Redesigning a minibinder against a DUF6471 domain-containing protein

The target is a DUF6471 domain-containing protein from Comamonadaceae.

Target sequence: MTTRTTAASSSQTPEWAEWEELAWSTLVDAMKQHKVGYKVLSRELEKFGIYESPGQLNRKVNRKKFSAAFLLACLEAIDPDGEG
Starting binder sequence: MSLALLMSRARLRRLIRRVARRFYAKLRRRGRKDSKEEFFEAFYEFFKENDGDEEIARLVKEVLEEMA

Folding the sequences together gives this model.
Amino acid sequence: MTTRTTAASSSQTPEWAEWEELAWSTLVDAMKQHKVGYKVLSRELEKFGIYESPGQLNRKVNRKKFSAAFLLACLEAIDPDGEG
Amino acid sequence: MSLALLMSRARLRRLIRRVARRFYAKLRRRGRKDSKEEFFEAFYEFFKENDGDEEIARLVKEVLEEMA
Repeated sequence: MTTRTTAASSSQTPEWAEWEELAWSTLVDAMKQHKVGYKVLSRELEKFGIYESPGQLNRKVNRKKFSAAFLLACLEAIDPDGEG
Repeated sequence: MSLALLMSRARLRRLIRRVARRFYAKLRRRGRKDSKEEFFEAFYEFFKENDGDEEIARLVKEVLEEMA
């Protein structure tokens, strides 16, 4: 018997894990679109005081638990002129 | 250290708007049918609770009100 329960009640928000996945996919898609790998990202993040190796960034990003501030810093580092 | 101290308010606001639009588009593509108002409320809650940075949360709220 499956124990998974669908949250179809009056709640209109996605589950927290789905929001975390949205954040992850947004970052990864931006990296792919702009052809920015973790080596370049590591270098660019230094301007925000973030000093992490490419390997550390890869693990942090794919853990999907990074902060909103980290997400914003990464996106700015990848595409500072981004669409408005 | 707060990102709000490292980046101009104008750049942060544009970035937040871009993220909100990308999140909304991804949810719509996945079949979610929330109204924009419902999405904005959840988006604000996620950013507020995810980081705890009150200045960023305030900017998010301001941006979402402009987009409404």

Every structure and every effect described here is computed, the effects being scored at the binding interface of predicted complexes; nothing has been measured.

1. The first design makes three swaps: L to M at position 15 and R to E at position 22, both on the binder's helix 1, and F to L at position 46 on helix 2. In the reference, here the starting binder, L15 packs against the target's L72 and L75, R22 rests on its T26, and F46 covers its W16, W19 and E20. Placed in the reference, the set is predicted to shift binding to the target strongly in the unfavorable direction, so the reference stands. M15 trades L72 for E76, E22 hardly meets T26, and L46 loses E20. A smaller, non-aromatic L46 probably covers the tryptophans less well, but the three swaps cannot be separated.

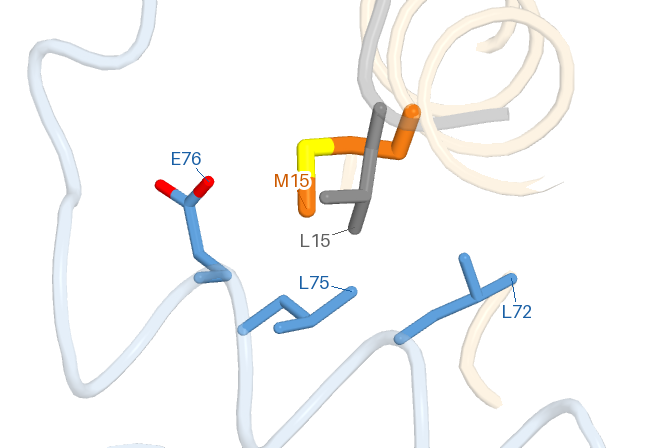
L to M at position 15, with the old side chain in gray, the new one in orange and target residues L72, L75 and E76 in blue. Throughout, dashed lines are the polar contacts of just the one model drawn; a bond that most other predictions lack is treated as absent in the text.

2. This design combines L to V at position 3, in the loop before helix 1, with E to V at position 45 and F to L at position 46, both on helix 2. L3 packs on the target's F48, A69, L72 and A73, E45 only grazes W16, and F46 covers W16, W19 and E20. Variant against reference, on predicted binding: a large advantage to the reference, which is kept. V3 holds on to A69 alone, and L46 to W16 alone, while V45 now packs on W16. The likely reason is that smaller side chains at 3 and 46 leave hydrophobic target surface uncovered.

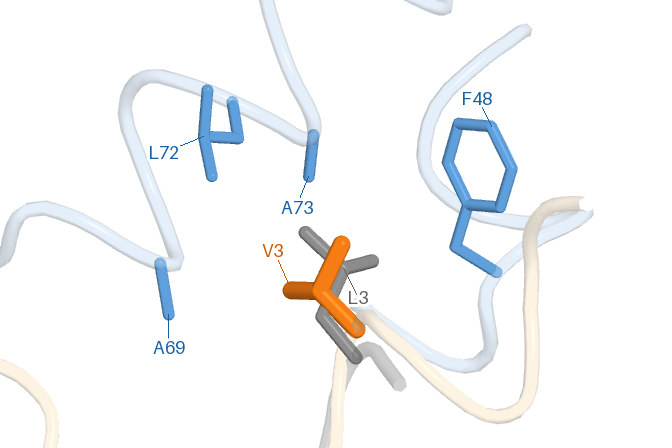
L to V at position 3, beside target residues F48, A69, L72 and A73.

3. Here the swaps are R to H at position 17 and F to Q at position 23, on helix 1, and R to K at position 32, in the loop that follows. R17 barely reaches the target's G84. F23 sits among W19, L22, A23, T26 and L71, and R32 forms a salt bridge with E18. The variant is predicted to bind the target much worse, and the reference does not change. K32 keeps the salt bridge, H17 finds no lasting contact, and Q23 retains only L22. Polar Q is probably a poor substitute for an aromatic ring in such hydrophobic surroundings.

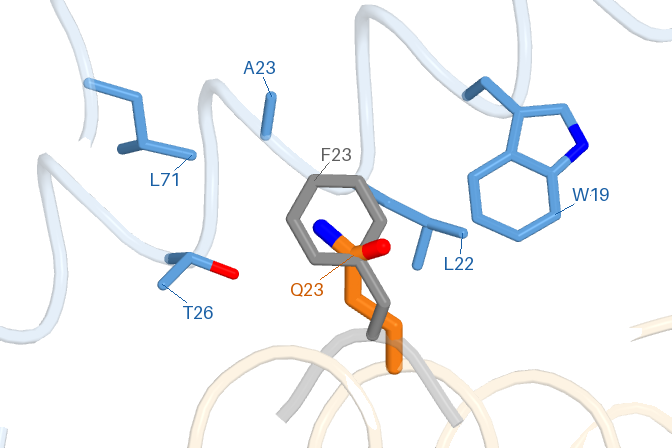
F to Q at position 23, with target residues W19, L22, A23, T26 and L71.

4. A single swap this time: I to L at position 56, on helix 3, where I56 just brushes the target's L72. Here is the call: predicted binding is flat, and the swap is not carried forward. L56 packs on both A69 and L72, yet elsewhere L3 loses F48, R11 loses its hydrogen bond to the backbone of P80, and R18 loses its salt bridge with D79. The gains and losses may roughly cancel.

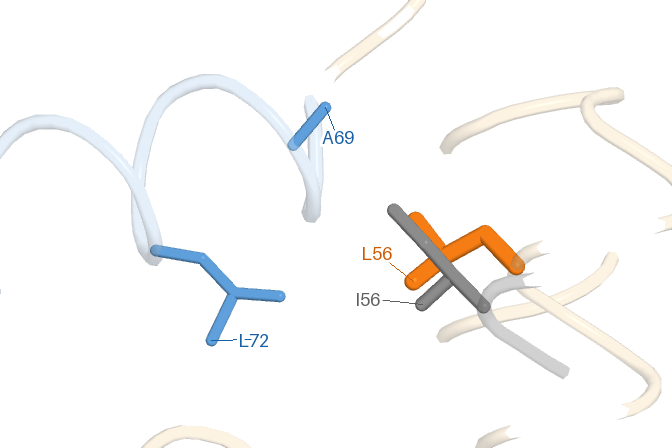
I to L at position 56, near target residues A69 and L72.

5. Three swaps fall on helix 1: R to Y at position 11, R to G at position 18 and K to T at position 26. R11 pairs with the target's E76 and hydrogen-bonds to the backbone of P80. R18 pairs with D79 and packs on E83. K26 pairs with D29 and packs on L22, S25 and T26. The predicted effect on the binder's hold on the target: looser, so the reference remains. Y11 still packs on and hydrogen-bonds to E76, G18 makes no steady contact, and T26 keeps only L22. The set removes three positive charges facing acidic target residues, which likely explains much of the loss.

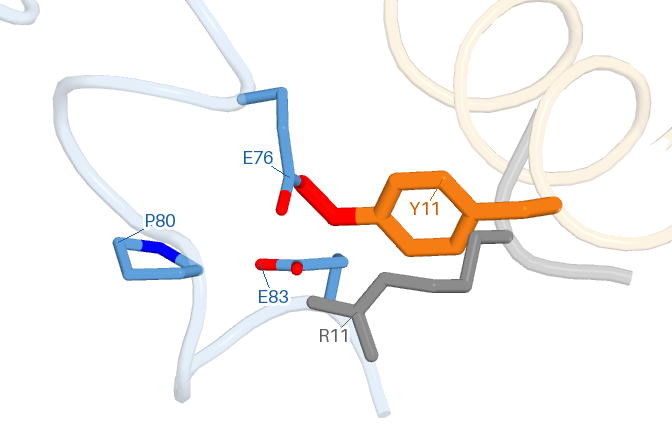
R to Y at position 11, with target residues E76, P80 and E83.

6. This design brings together R to G at position 11 and I to N at position 16, on helix 1, and F to S at position 39, on helix 2. R11 has the E76 and P80 contacts just described, I16 lightly touches the target's L72, and F39 packs on W19. The trio is expected to weaken the complex with the target severely, and the reference is retained. The model finds no placement reliable enough to read new contacts from. The swaps do strip away a charge and two hydrophobic side chains, a plausible reason for the failure.

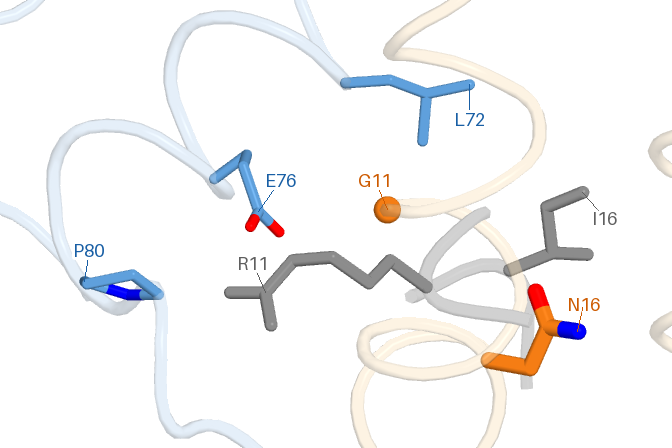
R to G at position 11 and I to N at position 16, with target residues L72, E76 and P80.

7. The swaps are L to M at position 3, R to K at position 17 and K to S at position 26. L3 packs on the target's F48, A69, L72 and A73, R17 grazes G84, and K26 pairs with D29 while packing on L22, S25 and T26. Put into the reference, they are predicted to shift binding to the target unfavorably, and none is kept. M3 only skims F48, K17 touches nothing steadily, and S26 is left with L22. Short, neutral S cannot replace the charge pairing with D29, which may account for part of the drop.

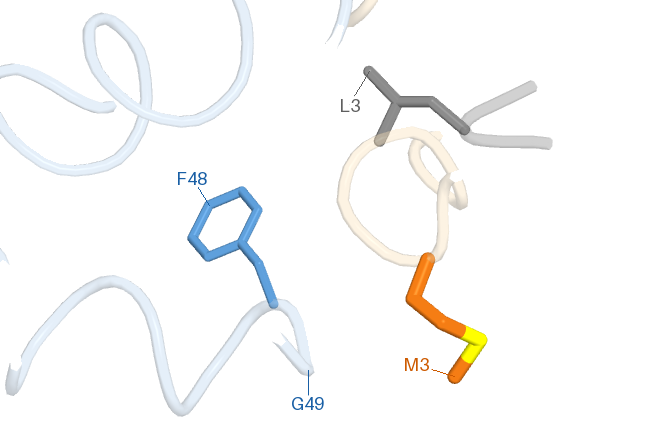
L to M at position 3, with the old binder laid onto the new pose, near target residues F48 and G49.

8. Now L to I at position 3 and F to N at position 23 are joined by D to K at position 34, in the loop between helices 1 and 2. L3 and F23 have the broad hydrophobic contacts already described; D34 has no steady contact with the target. Variant against reference, by predicted binding: the advantage lies heavily with the reference, which stays. I3 keeps A69 and A73, K34 still touches nothing, and N23 keeps L22 and hydrogen-bonds to T26. That one polar contact probably cannot repay the loss of an aromatic side chain.

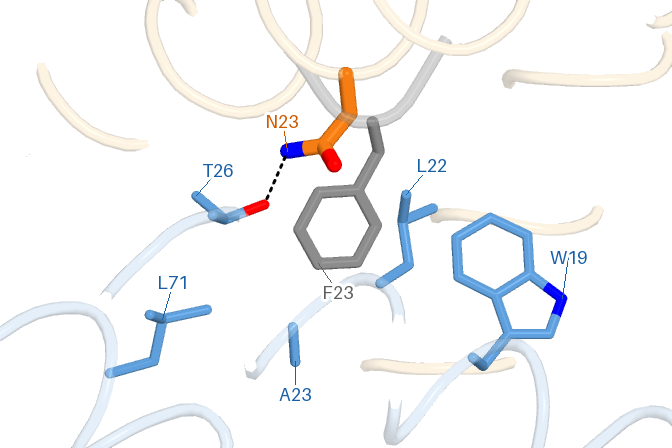
F to N at position 23, among target residues W19, L22, A23, T26 and L71.

9. This design pairs V to I at position 19, on helix 1, with R to Q at position 32, in the loop, and A to I at position 42, on helix 2. V19 lightly touches the target's L71, L72 and L75, R32 pairs with E18, and A42 packs on W19. The variant is predicted to bind the target much worse, leaving the reference in place. I19 packs on L71 and L75 and I42 stays on W19, but Q32 has no steady contact. Neutral Q cannot pair with E18, a likely part of the cost, though the whole pose also shifts.

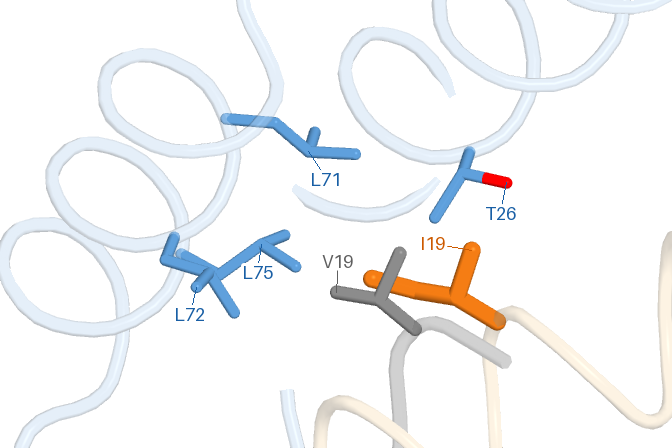
V to I at position 19, with target residues T26, L71, L72 and L75.

10. The swaps are M to L at position 1 and L to Y at position 6, both in the loop before helix 1, and R to I at position 22, on helix 1. M1 has no steady contact, L6 packs on the target's F48, and R22 packs on T26. The call: predicted binding is up, and all three swaps enter the reference. L1 now packs on I50 and A69, Y6 keeps F48 and adds G49, and I22 stays on T26. Extra hydrophobic and aromatic contact from the loop is the likely source, though no single swap can claim it.

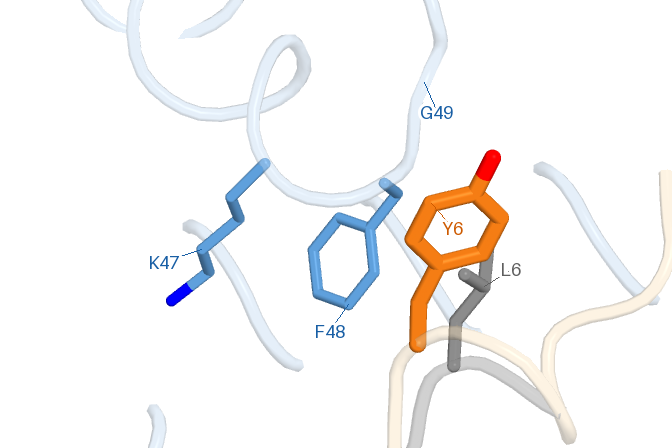
L to Y at position 6, with target residues K47, F48 and G49.

11. Another single swap: F to M at position 47, on helix 2, where F47 packs on the target's A68 and L72. The predicted effect on the binder's hold on the target: tighter, and M47 joins the reference. M47 touches the same two residues. Nearby, I16 and I56 now pack on L72, and I56 also on A69, while R30 loses its salt bridge with E21 and N50 its hydrogen bonds to the backbones of F66 and A68. Perhaps the fuller hydrophobic packing around L72 outweighs those polar losses.

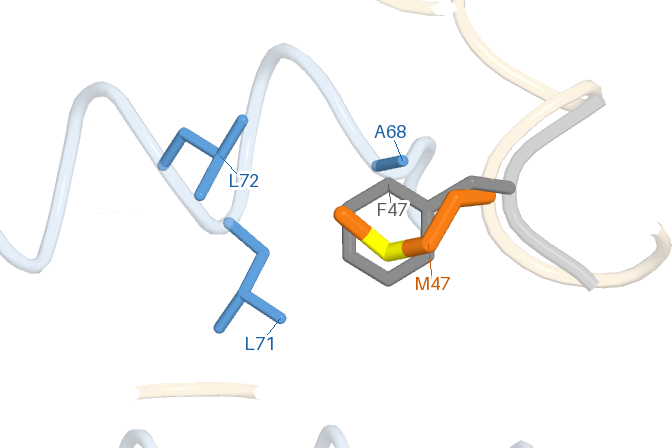
F to M at position 47, with target residues A68, L71 and L72.

12. R to Y at position 11 returns, now with L to E at position 15 and D to E at position 51, in the loop after helix 2. R11 pairs with the target's E76, L15 packs on L72 and L75, and D51 hydrogen-bonds to S67. Together they are expected to weaken the complex with the target, and the reference holds. Y11 packs on E76 without the salt bridge, and E51 hydrogen-bonds to the backbone of A69. E15 lies close to E76, and repulsion between like charges is a probable cost.

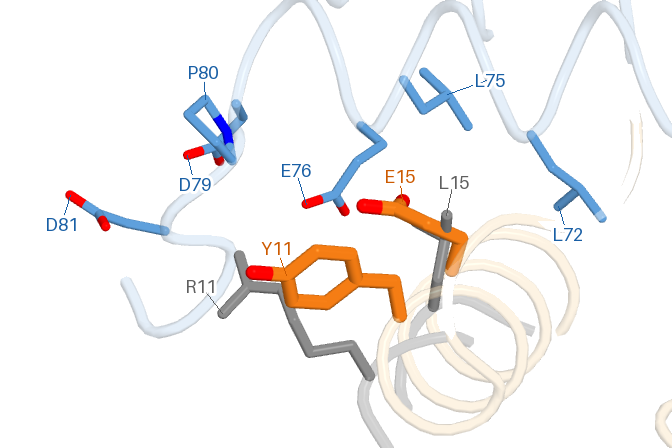
R to Y at position 11 and L to E at position 15, with target residues L72, L75, E76, D79, P80 and D81.

13. At the end of helix 2 and just past it come F to Q at position 46, N to Y at position 50 and D to G at position 51. F46 packs on the target's W16, W19, E20 and A23, N50 grazes S67, A68 and A69, and D51 hydrogen-bonds to S67. Placed in the reference, the set is predicted to shift binding strongly and unfavorably, and it is dropped. Y50 gains packing on W16, E20, S67 and A68, but Q46 keeps only the tryptophans and G51 barely meets A68. Polar Q probably suits this hydrophobic patch poorly.

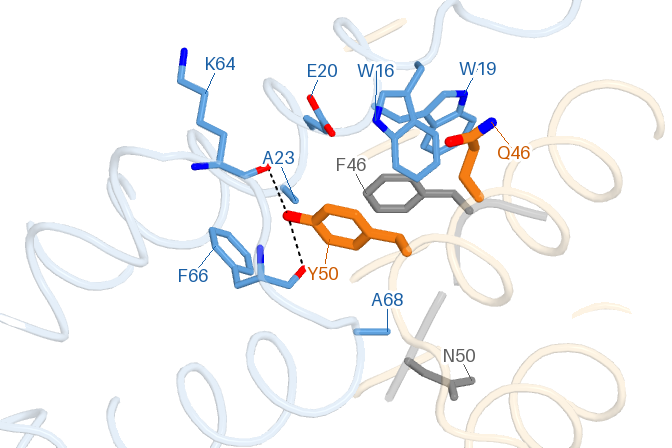
F to Q at position 46 and N to Y at position 50, with the old binder laid onto the new pose, near target residues W16, W19, E20, A23, K64, F66 and A68.

14. The swaps are A to R at position 42, N to T at position 50 and D to A at position 51. A42 packs on the target's W19, N50 makes only light contact, and D51 hydrogen-bonds to S67. Variant against reference, on predicted binding: advantage to the variant, so all three swaps are carried forward. R42 stays on W19 and adds a salt bridge with E15, while the backbones of T50 and A51 hydrogen-bond to those of A68 and A69. The new charge pairing is a likely contributor, but the swaps arrive together.

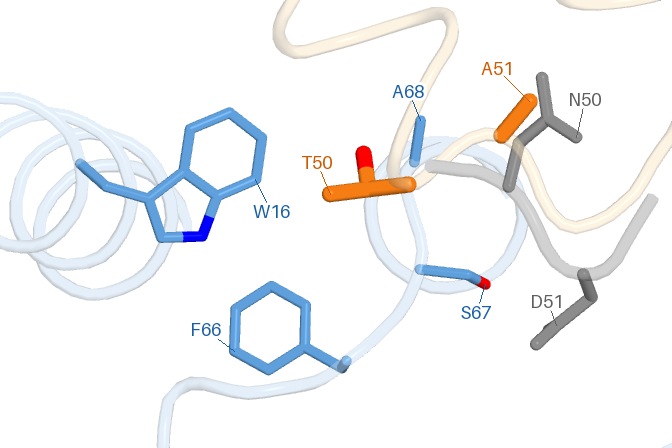
N to T at position 50 and D to A at position 51, with the old binder laid onto the new pose, near target residues W16, F66, S67 and A68.

15. This design has L to F at position 1, L to D at position 3 and F to Y at position 23. L1 packs on the target's I50 and A69, L3 on A69, L72 and A73, and F23 on W19, L22 and A23. The variant is predicted to bind the target about as well, and the reference is left unchanged. F1 keeps A69 but not I50, D3 makes only glancing contact, and Y23 keeps its neighbors and adds T26. Y retains an aromatic ring, which may help offset the weaker contact at position 3.

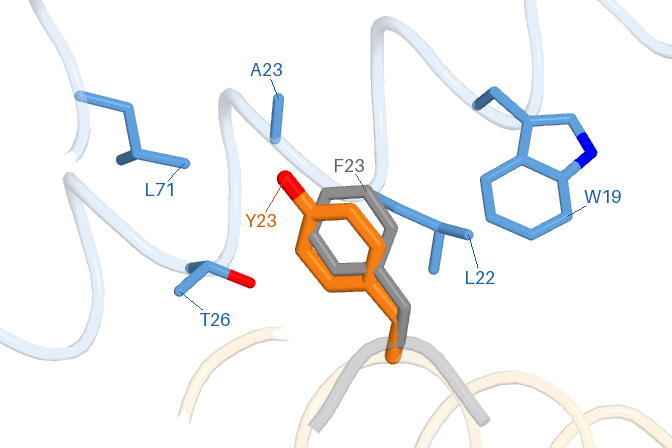
F to Y at position 23, with target residues W19, L22, A23, T26 and L71.

16. The swaps are K to F at position 26, R to Y at position 42 and M to Y at position 47. K26 pairs with the target's D29, hydrogen-bonds to S25 and packs on L22, S25 and T26; R42 pairs with E15 and packs on W19; M47 packs on A68. The call: predicted binding is sharply down, and the reference stays. F26 keeps only L22, Y42 still packs on E15 and W19, and Y47 on A68. Losing the positive charges opposite D29 and E15 is the likeliest reason.

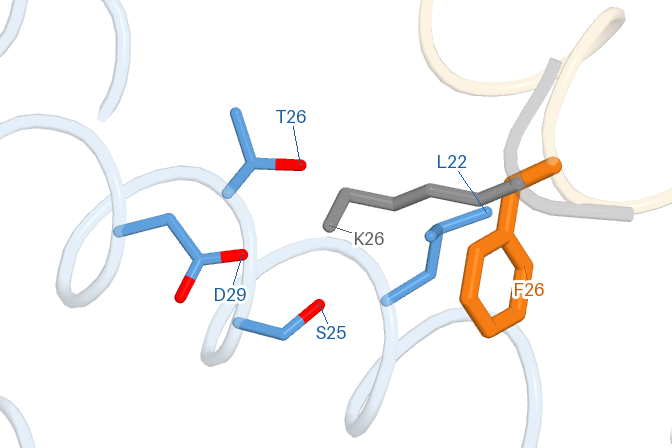
K to F at position 26, with target residues L22, S25, T26 and D29.

17. One swap only: I to M at position 56, on helix 3, where I56 now packs on the target's L72. The predicted effect on the binder's hold on the target: looser, so I56 stays. M56 packs on A69 as well as L72, and T50 gains contact with S67 and A68, while I16 loses L72. The contacts do not clearly explain this result.

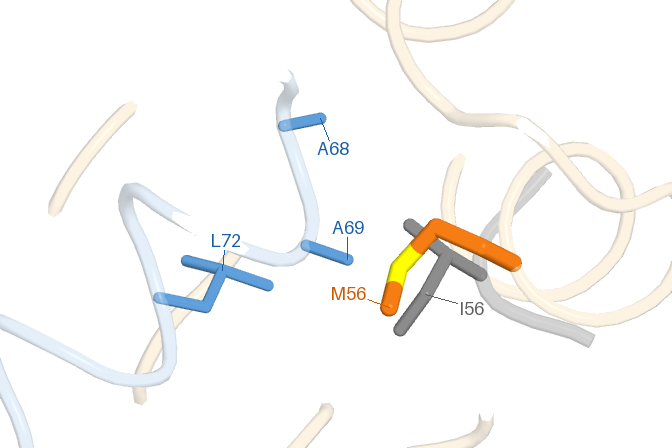
I to M at position 56, with target residues L72, A68 and A69.

The overall best is the reference as it stood after design 14, with L1, Y6, I22, R42, M47, T50 and A51 in place of the starting residues. It is predicted to bind far better than the starting binder.

Best binder sequence: LSLALYMSRARLRRLIRRVARIFYAKLRRRGRKDSKEEFFERFYEFMKETAGDEEIARLVKEVLEEMA

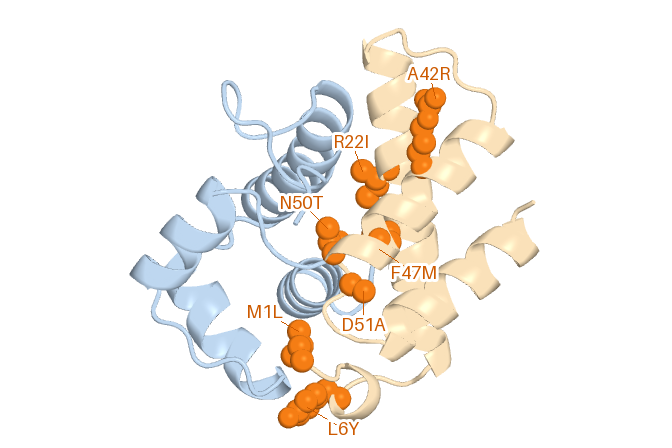
The whole final complex, with the target in pale blue, the binder in pale orange and the side chains that differ from the start as orange spheres.

What this target wants from a binder

The predictions favor aromatic side chains against the target's W16, W19 and L22. F46 fares badly as L or Q, and F23 as Q or N, though always alongside other swaps; Y at 23 appears tolerable. They also favor positive charge opposite the target's acidic residues: R11 at E76, K26 at D29 and R42 at E15. Neutral replacements for R11 and K26 appear only in losing designs, as does Y in place of R42. R32 facing E18 fits the same pattern less certainly.

Around the target's A68, A69 and L72, medium-sized hydrophobic side chains look best. M47 is the clearest case, since it was tried alone. At 56, I is favored over M, while L was neutral in the starting binder. L15 belongs here too, and an acidic residue there, near E76, is best avoided. Position 3 is ambiguous: V, M and I sit in losing designs, yet D sits in a neutral one. In the loop before helix 1, L1 and Y6 are favored as a set with I22, as are T50 and A51 with R42.